The target was the addiction module toxin RelE, from Gammaproteobacteria.

Target sequence: MKKMITIIEFAGFLSQVGNSISPDERDEFITYIANNPEVGDIIPGTGGVRKVRWGSKDKGKSGGVRVIYYFYNESAPIFLLTVYGKGEKENLSPEQKKQISALAQVLKAECKLNRSQHYD

Starting antibody Fv, with heavy (H:) and light (L:) chains each numbered sequentially: VH: QVQLVQSGSELKKPGASVRISCKASGYTFTKSVVNWVRQAPGQGLEWMGWINPGNGRPTYAQAFTGRFVFSLDTSVNTAYLQINSLEAGDTAVYYCARSDQYRFFLFEYWGQGTLVTVSS VL: QSALTQPPSASGSPGQSVTISCTGTSSDWMIILVVSWYQQHPGSAPKLIIYEVVKRLSGVPDRFSGSKSGNTASLTVSGLQAEDEADYYCSSTTFSNRLVFGGGTKLTVL

This is the structural model for those sequences.
């Protein structure tokens, strides 16, 4: 029986998403990633953070974005961490990788311990 | 247009049971969870939990794991809240609310509320 | 106790601005990432007005705005009007998809 999966959009994603894609394109992406949570490649050295390219069917490949997200398993949300346009940067900086890796460690610990089921 | 229409007010004695209905229309009932929210007189909102119409699985908030039962009749697009062994403290308005499909914590559509009064 | 703390009341005169805070506990950093705001007039169901900290729902006047700083999300109502008198609730989710509401703030328009 397929579990319903939810999306949590972090502040880093929310602050950048409007610069990169329309509200309709964002909704299409949310549907896509909810149905394909493991589609993104794991970024080395981040403890399981993934990167996926998303191109609107209406805009072609050059208008696409890269979405940075975390997925633990189907019993936890998909966390959208940040997004950037293809031409804005090619890879995360070492400092950004360090910050994202630290966040991923927190998310993994919360998901693994099931502590959020008993969160006060 | 999305609507959630709830059953009418109930006046009950302690120890009785009550069942509140929430009939959904204007959307695919099995695609979104139905939430239950309690509001005691003059008090704030309390999330009671949700039920997934796609598989019939309820999830209860900690305070509501006992006398409170969520159920469905998908043939009539209706969710139910049953409260057993009513206590005076169960006097409240009970709302159903539909979540957004992928952001389960966003309650865009609400029923009108059902007042349950428990009095000797 | 709710994991989200709101002041029980706030007030302002017509035309002024009022800010309502929503503060998580020091161990609940989730609220700084995802916060929604609901408006409830007496006798009515709550209405979603702000989601994801800053996003207004379609049809909500732009005098309603959301923000965050540190462990506190804020709803600001500028250009206060009489119809803004209502109860306001913040909400957030936990990592296990459980929802929590703040205690609510009664906004009075003087």
């Amino acid at each position: 029986m397929k579990k319903m999966i939810t999306i949590i959009e972090f502040a880093g994603f929310l602050s950048q998403v409007g610069n990169s894609i329309s509200p309709d394109e964002r909704d299409e992406f949310i549907t896509y990633i909810a149905n394909n949570p493991e589609v993104g490649d794991i970024i080395p050295g981040t403890g399981g953070v993934r990167k996926v390219r998303w191109g609107s069917k209406d805009k072609g490949k050059s208008g696409g974005v890269r979405v940075i997200y975390y997925f633990y398993n189907e019993s936890a949300p998909i966390f959208l961490l940040t997004v950037y346009g293809k031409g804005e940067k090619e890879n995360l900086s070492p400092e950004q990788k360090k910050q994202i890796s630290a966040l991923a460690q927190v998310l993994k610990a919360e998901c693994k311990l099931n502590r959020s089921q008993h969160y006060d | 247009q999305v609507q959630l229409v709830q059953s009418g007010s109930e006046l009950k004695k302690p120890g009785a049971s009550v069942r509140i209905s929430c009939k959904a229309s204007g959307y695919t009932f099995t695609k979104s969870v139905v939430n239950w929210v309690r509001q005691a007189p003059g008090q704030g909102l309390e999330w009671m939990g949700w039920i997934n119409p796609g598989n019939g699985r309820p999830t209860y908030a900690q305070a509501f794991t006992g006398r409170f039962v969520f159920s469905l009749d998908t043939s009539v697009n209706t969710a139910y809240l049953q409260i057993n062994s009513l206590e005076a403290g169960d006097t409240a308005v009970y709302y159903c609310a539909r979540s957004d499909q992928y952001r389960f914590f966003l309650f865009e559509y609400w029923g009108q509320g059902t007042l349950v009064t428990v009095s000797s | 106790q709710s994991a989200l703390t709101q002041p029980p009341s706030a007030s302002g005169s017509p035309g002024q601005s009022v800010t309502i805070s929503c503060t998580g506990t020091s161990s609940d950093w989730m609220i700084i990432l995802v916060v929604s705001w609901y408006q409830q007039h007496p006798g009515s169901a709550p209405k979603l007005i702000i989601y994801e900290v800053v996003k207004r729902l379609s049809g909500v006047p732009d005098r309603f705005s959301g923000s965050k700083s540190g462990n506190t999300a804020s709803l600001t109502v500028s250009g206060l009007q009489a119809e803004d008198e209502a109860d306001y609730y913040c909400s957030s989710t936990t990592f296990s998809n459980r929802l929590v509401f703040g205690g609510g703030t009664k906004l009075t328009v003087l």

Every structure and binding effect described here was computed, and none was measured.

## Trial 1: H:Y102

We begin in CDR-H3, with H:Y102->F. The starting design, our first baseline, could not be placed reliably on the target, so we cannot say what the tyrosine touched. For the binder carrying this mutation, the predicted association was disfavored relative to the baseline. Its placement was just as uncertain, leaving no contacts to explain why removing a hydroxyl mattered. The tyrosine stayed.

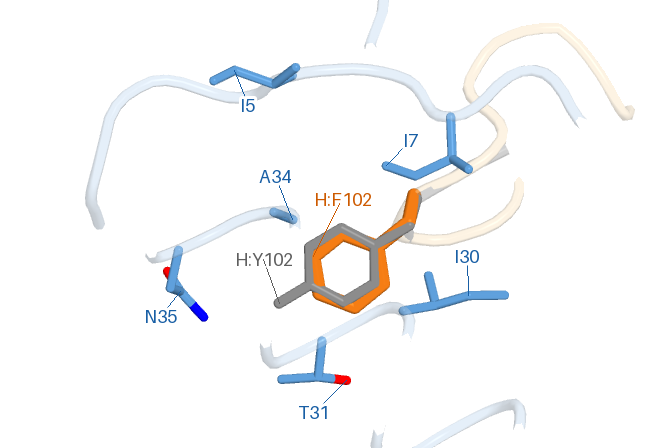
H:Y102->F near target I5, I7, I30, T31, A34 and N35, with the old side chain gray, the new one orange and target residues blue. The close-ups each come from a single predicted structure, whose polar contacts are dashed; the discussion ignores those that don't recur across predictions.

## Trial 2: H:R103

Next door, H:R103->T replaced a long, positive side chain, whose partners were likewise unknown, with a short, neutral one. With this mutation applied, predicted binding went down. Again no dependable binding geometry emerged. Lost charge or lost reach might have been responsible, but that is only a guess. The baseline stood.

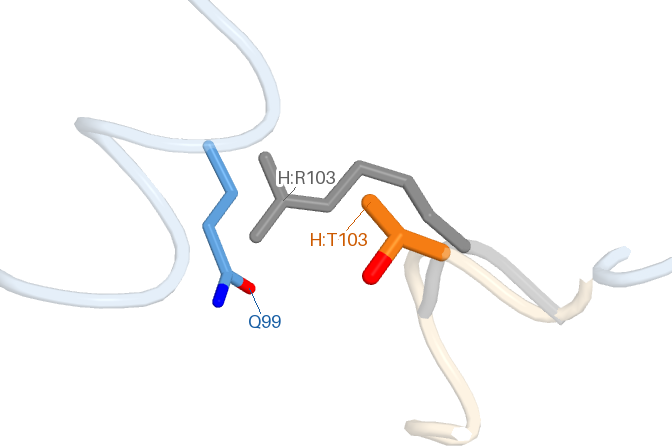
H:R103->T near target Q99, with the old binder laid onto the new pose.

## Trial 3: H:R103

What about a longer neutral residue in place of that same unplaced arginine? When H:R103->Q was introduced, the modelled complex was weaker than the baseline, and its arrangement remained unresolved. Glutamine preserves more of arginine's length and can donate hydrogen bonds, so the two substitutions together hinted that the charged group mattered. Arginine was kept.

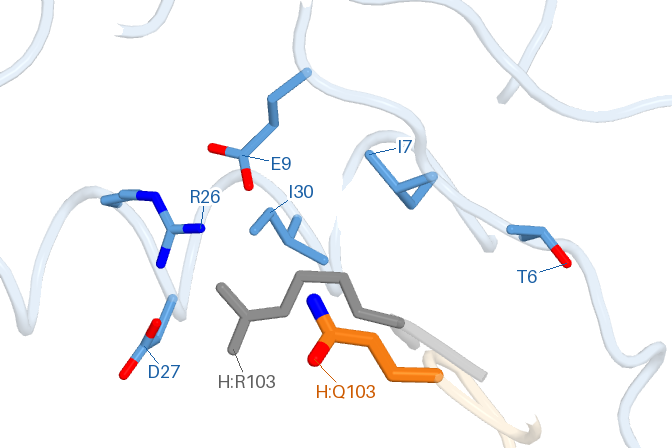
H:R103->Q with target T6, I7, E9, R26, D27 and I30.

## Trial 4: H:S32

Now to CDR-H1, where H:S32->H exchanged a small serine, with no established contacts, for an imidazole ring. The predicted interface after this mutation was far more stable. The binder now settled into a credible position, with the histidine just grazing target M4, in the N-terminal loop. So light a touch hardly explains so large a gain; the ring may instead have helped organize the neighboring binder loops. This design became the baseline.

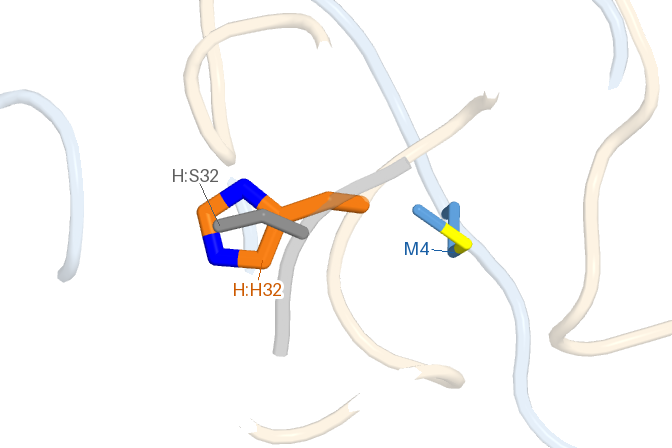
H:S32->H beside target M4.

## Trial 5: H:N55

In CDR-H2, H:N55->L put a hydrophobic residue in place of an asparagine that had no consistent partner on the target. For this binder, the computed association was strongly disfavored relative to the baseline, and it could no longer be positioned with confidence. Contacts do not account for that. Asparagine often supports tight turns, so perhaps the loop's shape suffered. The mutation was dropped.

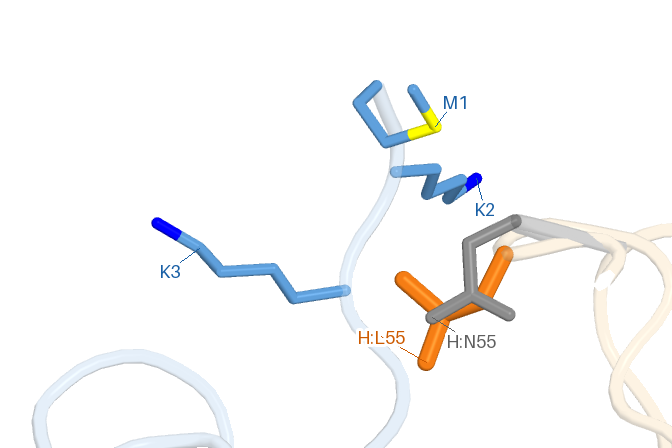
H:N55->L near target M1, K2 and K3, with the variant laid onto the earlier design's pose.

## Trial 6: H:N52

In the same loop, H:N52->G removed a side chain that rested against target M4. Predicted binding went down sharply, and the binder lost its defined placement. Glycine offers the methionine almost no surface and makes a backbone more flexible, and either effect could have contributed. The baseline kept its asparagine.

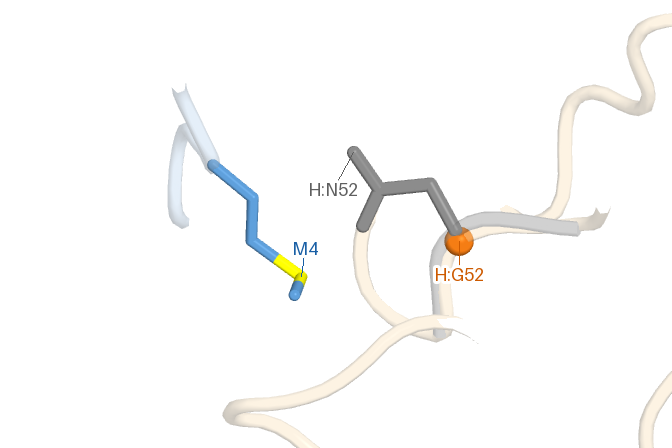
H:N52->G beside target M4, with the variant laid onto the earlier design's pose.

## Trial 7: H:T59

Further along CDR-H2, H:T59->E added a negative charge where the threonine made no lasting contact with the target. When it was introduced, the modelled complex was much weaker, with no trustworthy geometry. Once more, the contacts gave no explanation. Threonine favors extended backbone, so the cost may have arisen within the antibody itself. The baseline was unchanged.

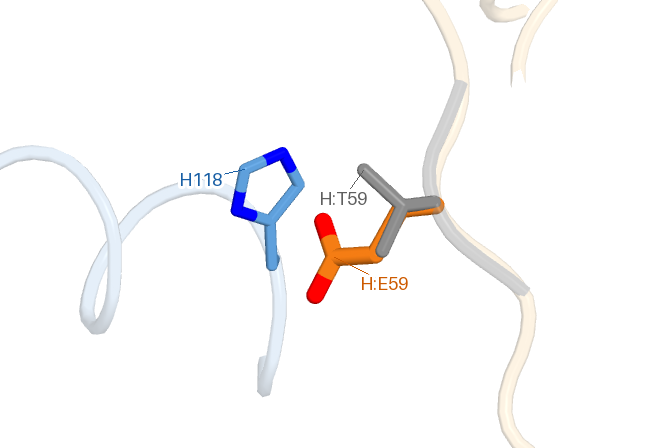
H:T59->E near target H118, with the variant laid onto the earlier design's pose.

## Trial 8: L:F95

Let us cross to the light chain, for L:F95->V in CDR-L3. The phenylalanine lay against target F10, and against V106, L107 and E110 on the C-terminal helix. After this mutation, the predicted interface was more stable. Valine kept L107 and E110, gave up F10 and V106, and met target F79 on a strand. Meanwhile, L:W29 picked up the contact with V106. The smaller hydrophobic residue probably fitted better between strand and helix while leaving room for the tryptophan. Valine joined the baseline.

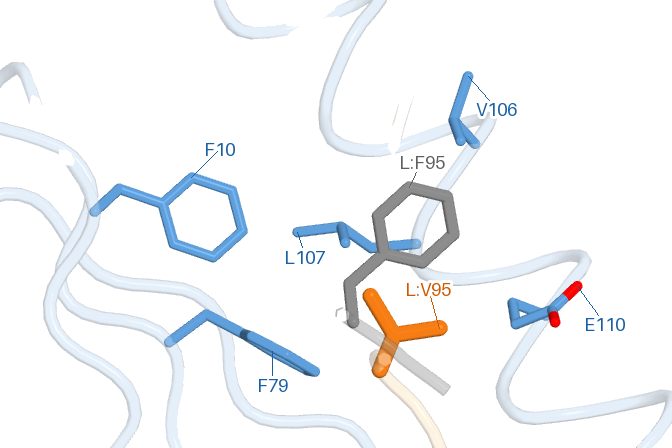
L:F95->V among target F10, F79, V106, L107 and E110.

## Trial 9: L:W29

That brings us to the CDR-L1 tryptophan now leaning on target V106, and to L:W29->S. For the binder carrying serine, the predicted association was disfavored relative to the baseline. Serine found no persistent partner on the target. It was presumably too short and polar to cover the valine as the broad indole ring had. Tryptophan was retained.

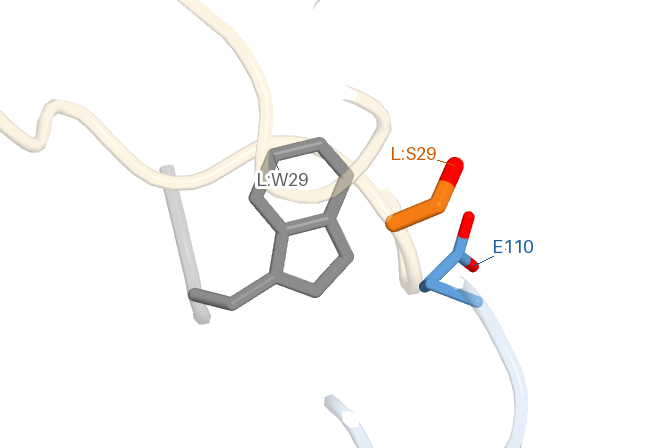
L:W29->S near target E110, with the old binder laid onto the new pose.

## Trial 10: H:F104

Back in CDR-H3, H:F104->A trimmed a residue that nestled against target M4, I5 and T6 and made a backbone hydrogen bond to T6. Computed binding fell steeply. Alanine only brushed target T6 and I7, and the effects spread: H:Y102 lost its own backbone hydrogen bond to T6, and L:W29 came away from V106. A new salt bridge between H:R103 and target D27 did not compensate. The ring seems to have seated the loop against the target's first strand, so the baseline kept it.

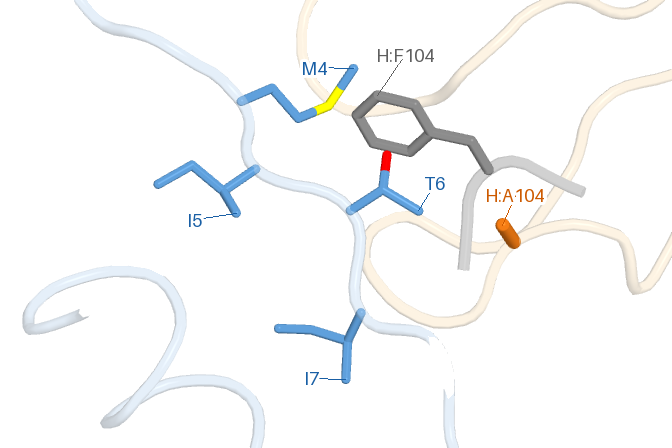
H:F104->A with target M4, I5, T6 and I7.

## Trial 11: H:Y102 and H:F104

Here H:Y102->D and H:F104->P came together. The tyrosine made backbone hydrogen bonds with target T6 and I7 and lay along I30, T31 and A34 on a helix; the phenylalanine covered target M4 through T6. When both were introduced, the modelled complex was far weaker and had no reliable arrangement. Aspartate is a poor match for a largely nonpolar patch, while proline lacks both the aromatic ring and a backbone NH. Either could have been responsible, and neither was carried forward.

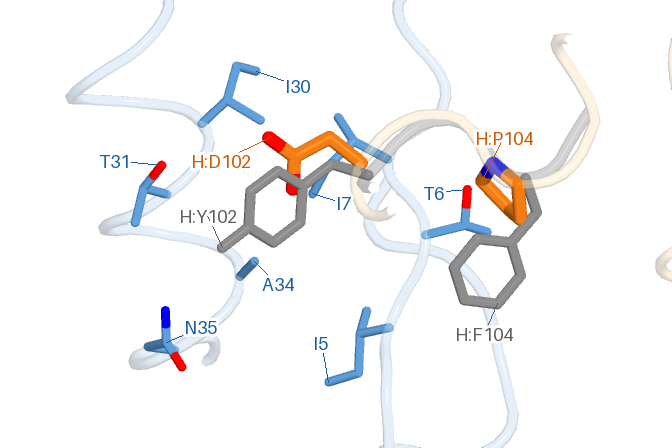
H:Y102->D and H:F104->P with target I5, T6, I7, I30, T31, A34 and N35, the variant laid onto the earlier design's pose.

## Trial 12: H:N52

H:N52->G came up again, this time in the baseline containing L:V95, where the asparagine still sat against target M4. The predicted interface was much less stable, and the binder's position again became uncertain. The same result in both backgrounds strengthened the inference that this side chain supported the M4 contact or the loop presenting it. Asparagine stayed.

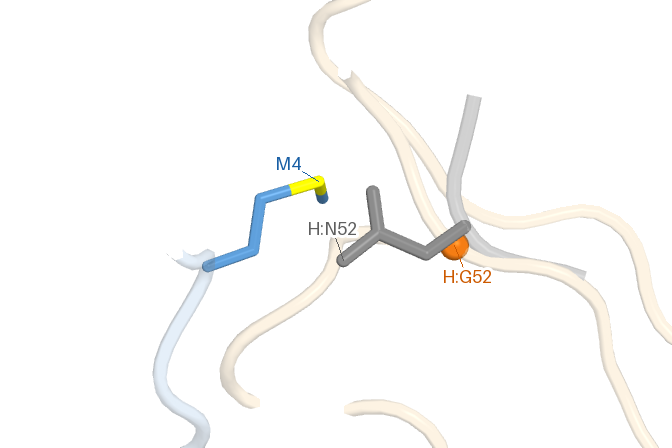
H:N52->G beside target M4, with the variant laid onto the earlier design's pose.

## Trial 13: H:K31 and L:N97

This trial paired H:K31->D in CDR-H1 with L:N97->G in CDR-L3. The lysine only skimmed target M4, while the asparagine pressed against target P77 in a loop. For the binder carrying both, the predicted association was favored over the baseline. Aspartate lightly touched target K2 and M4, and glycine came just within reach of T6, I8 and P77. A negative charge may have suited the lysine-rich N-terminus, and glycine may have relieved crowding, but we cannot divide the credit. Both entered the baseline.

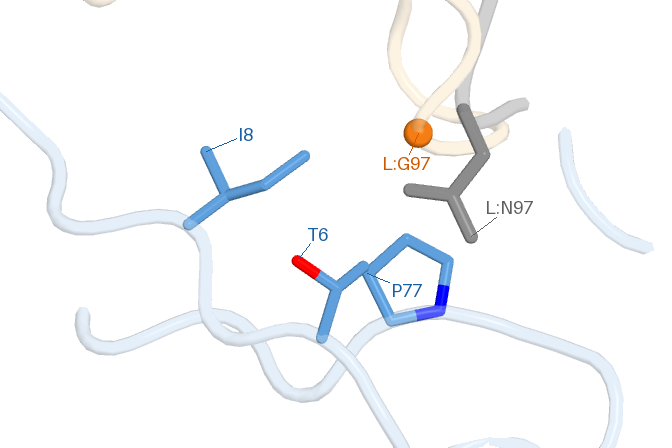
L:N97->G with target T6, I8 and P77.

## Trial 14: H:R103 and L:V95

Now take H:R103->W together with L:V95->F. The arginine formed a salt bridge with target E9 and rested on I30, though it also lay near the like-charged R26. The valine contacted target F79, L107 and E110. With both mutations applied, predicted binding dropped sharply, and no convincing placement remained. Tryptophan cannot form that salt bridge, and phenylalanine restored bulk where valine had fared better. Both probably hurt, in unknown proportions, and the baseline held.

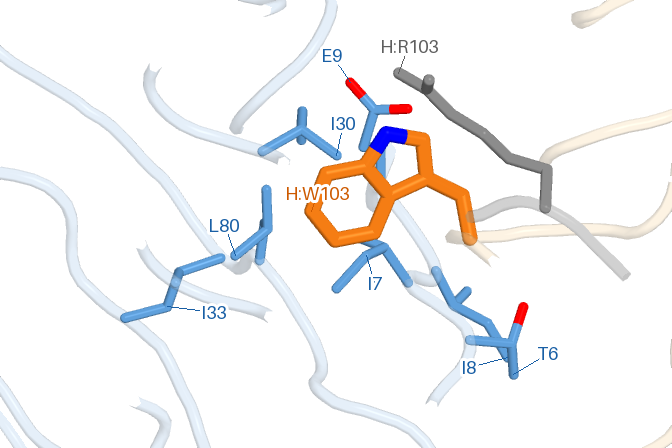
H:R103->W with target T6, I7, I8, E9, I30, I33 and L80, the variant laid onto the earlier design's pose.

## What this target wants

The best design came from trial 13 and carried H:K31->D, H:S32->H, L:F95->V and L:N97->G. It had a confidently modelled interface and was predicted to bind far better than the start.

Final sequence: VH: QVQLVQSGSELKKPGASVRISCKASGYTFTDHVVNWVRQAPGQGLEWMGWINPGNGRPTYAQAFTGRFVFSLDTSVNTAYLQINSLEAGDTAVYYCARSDQYRFFLFEYWGQGTLVTVSS VL: QSALTQPPSASGSPGQSVTISCTGTSSDWMIILVVSWYQQHPGSAPKLIIYEVVKRLSGVPDRFSGSKSGNTASLTVSGLQAEDEADYYCSSTTVSGRLVFGGGTKLTVL

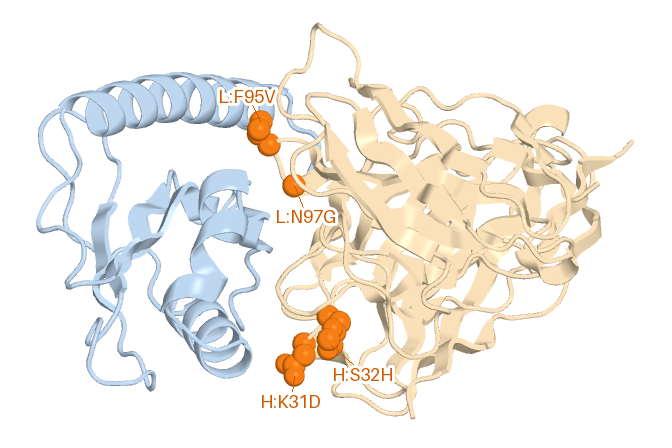
The whole final complex, with the target pale blue, the binder pale orange and side chains that differ from the start as orange spheres.

So what should we take home? The predictions favored a CDR-H3 lying along the target's first strand, with backbone hydrogen bonds to T6 and I7. They favored tyrosine at H:102 against the helix bearing I30, an aromatic ring at H:104 over M4 through T6, and arginine at H:103 to pair with E9. Near target M4, they preferred asparagine at H:52 and histidine at H:32, which brought the one large gain.

On the light chain, they favored a compact hydrophobic residue at L:95, between target F79 and L107, and a large ring at L:29 over V106. H:D31 and L:G97 were supported only as a pair. Other modelled contacts went untested: L:L33 with target F10, L:T93 with I8, L:S96 with N114, and L:E52 with L14 and, through a salt bridge, R26. Like charges also remained close, with L:E52 near target E9, and L:K55 and H:R103 near R26.

The predictions argued against shrinking the aromatic anchors, neutralizing H:R103, placing glycine at H:52 or restoring bulk at L:95. They also disfavored leucine at H:55 and glutamate at H:59, a reminder that a position can matter without consistently touching the target.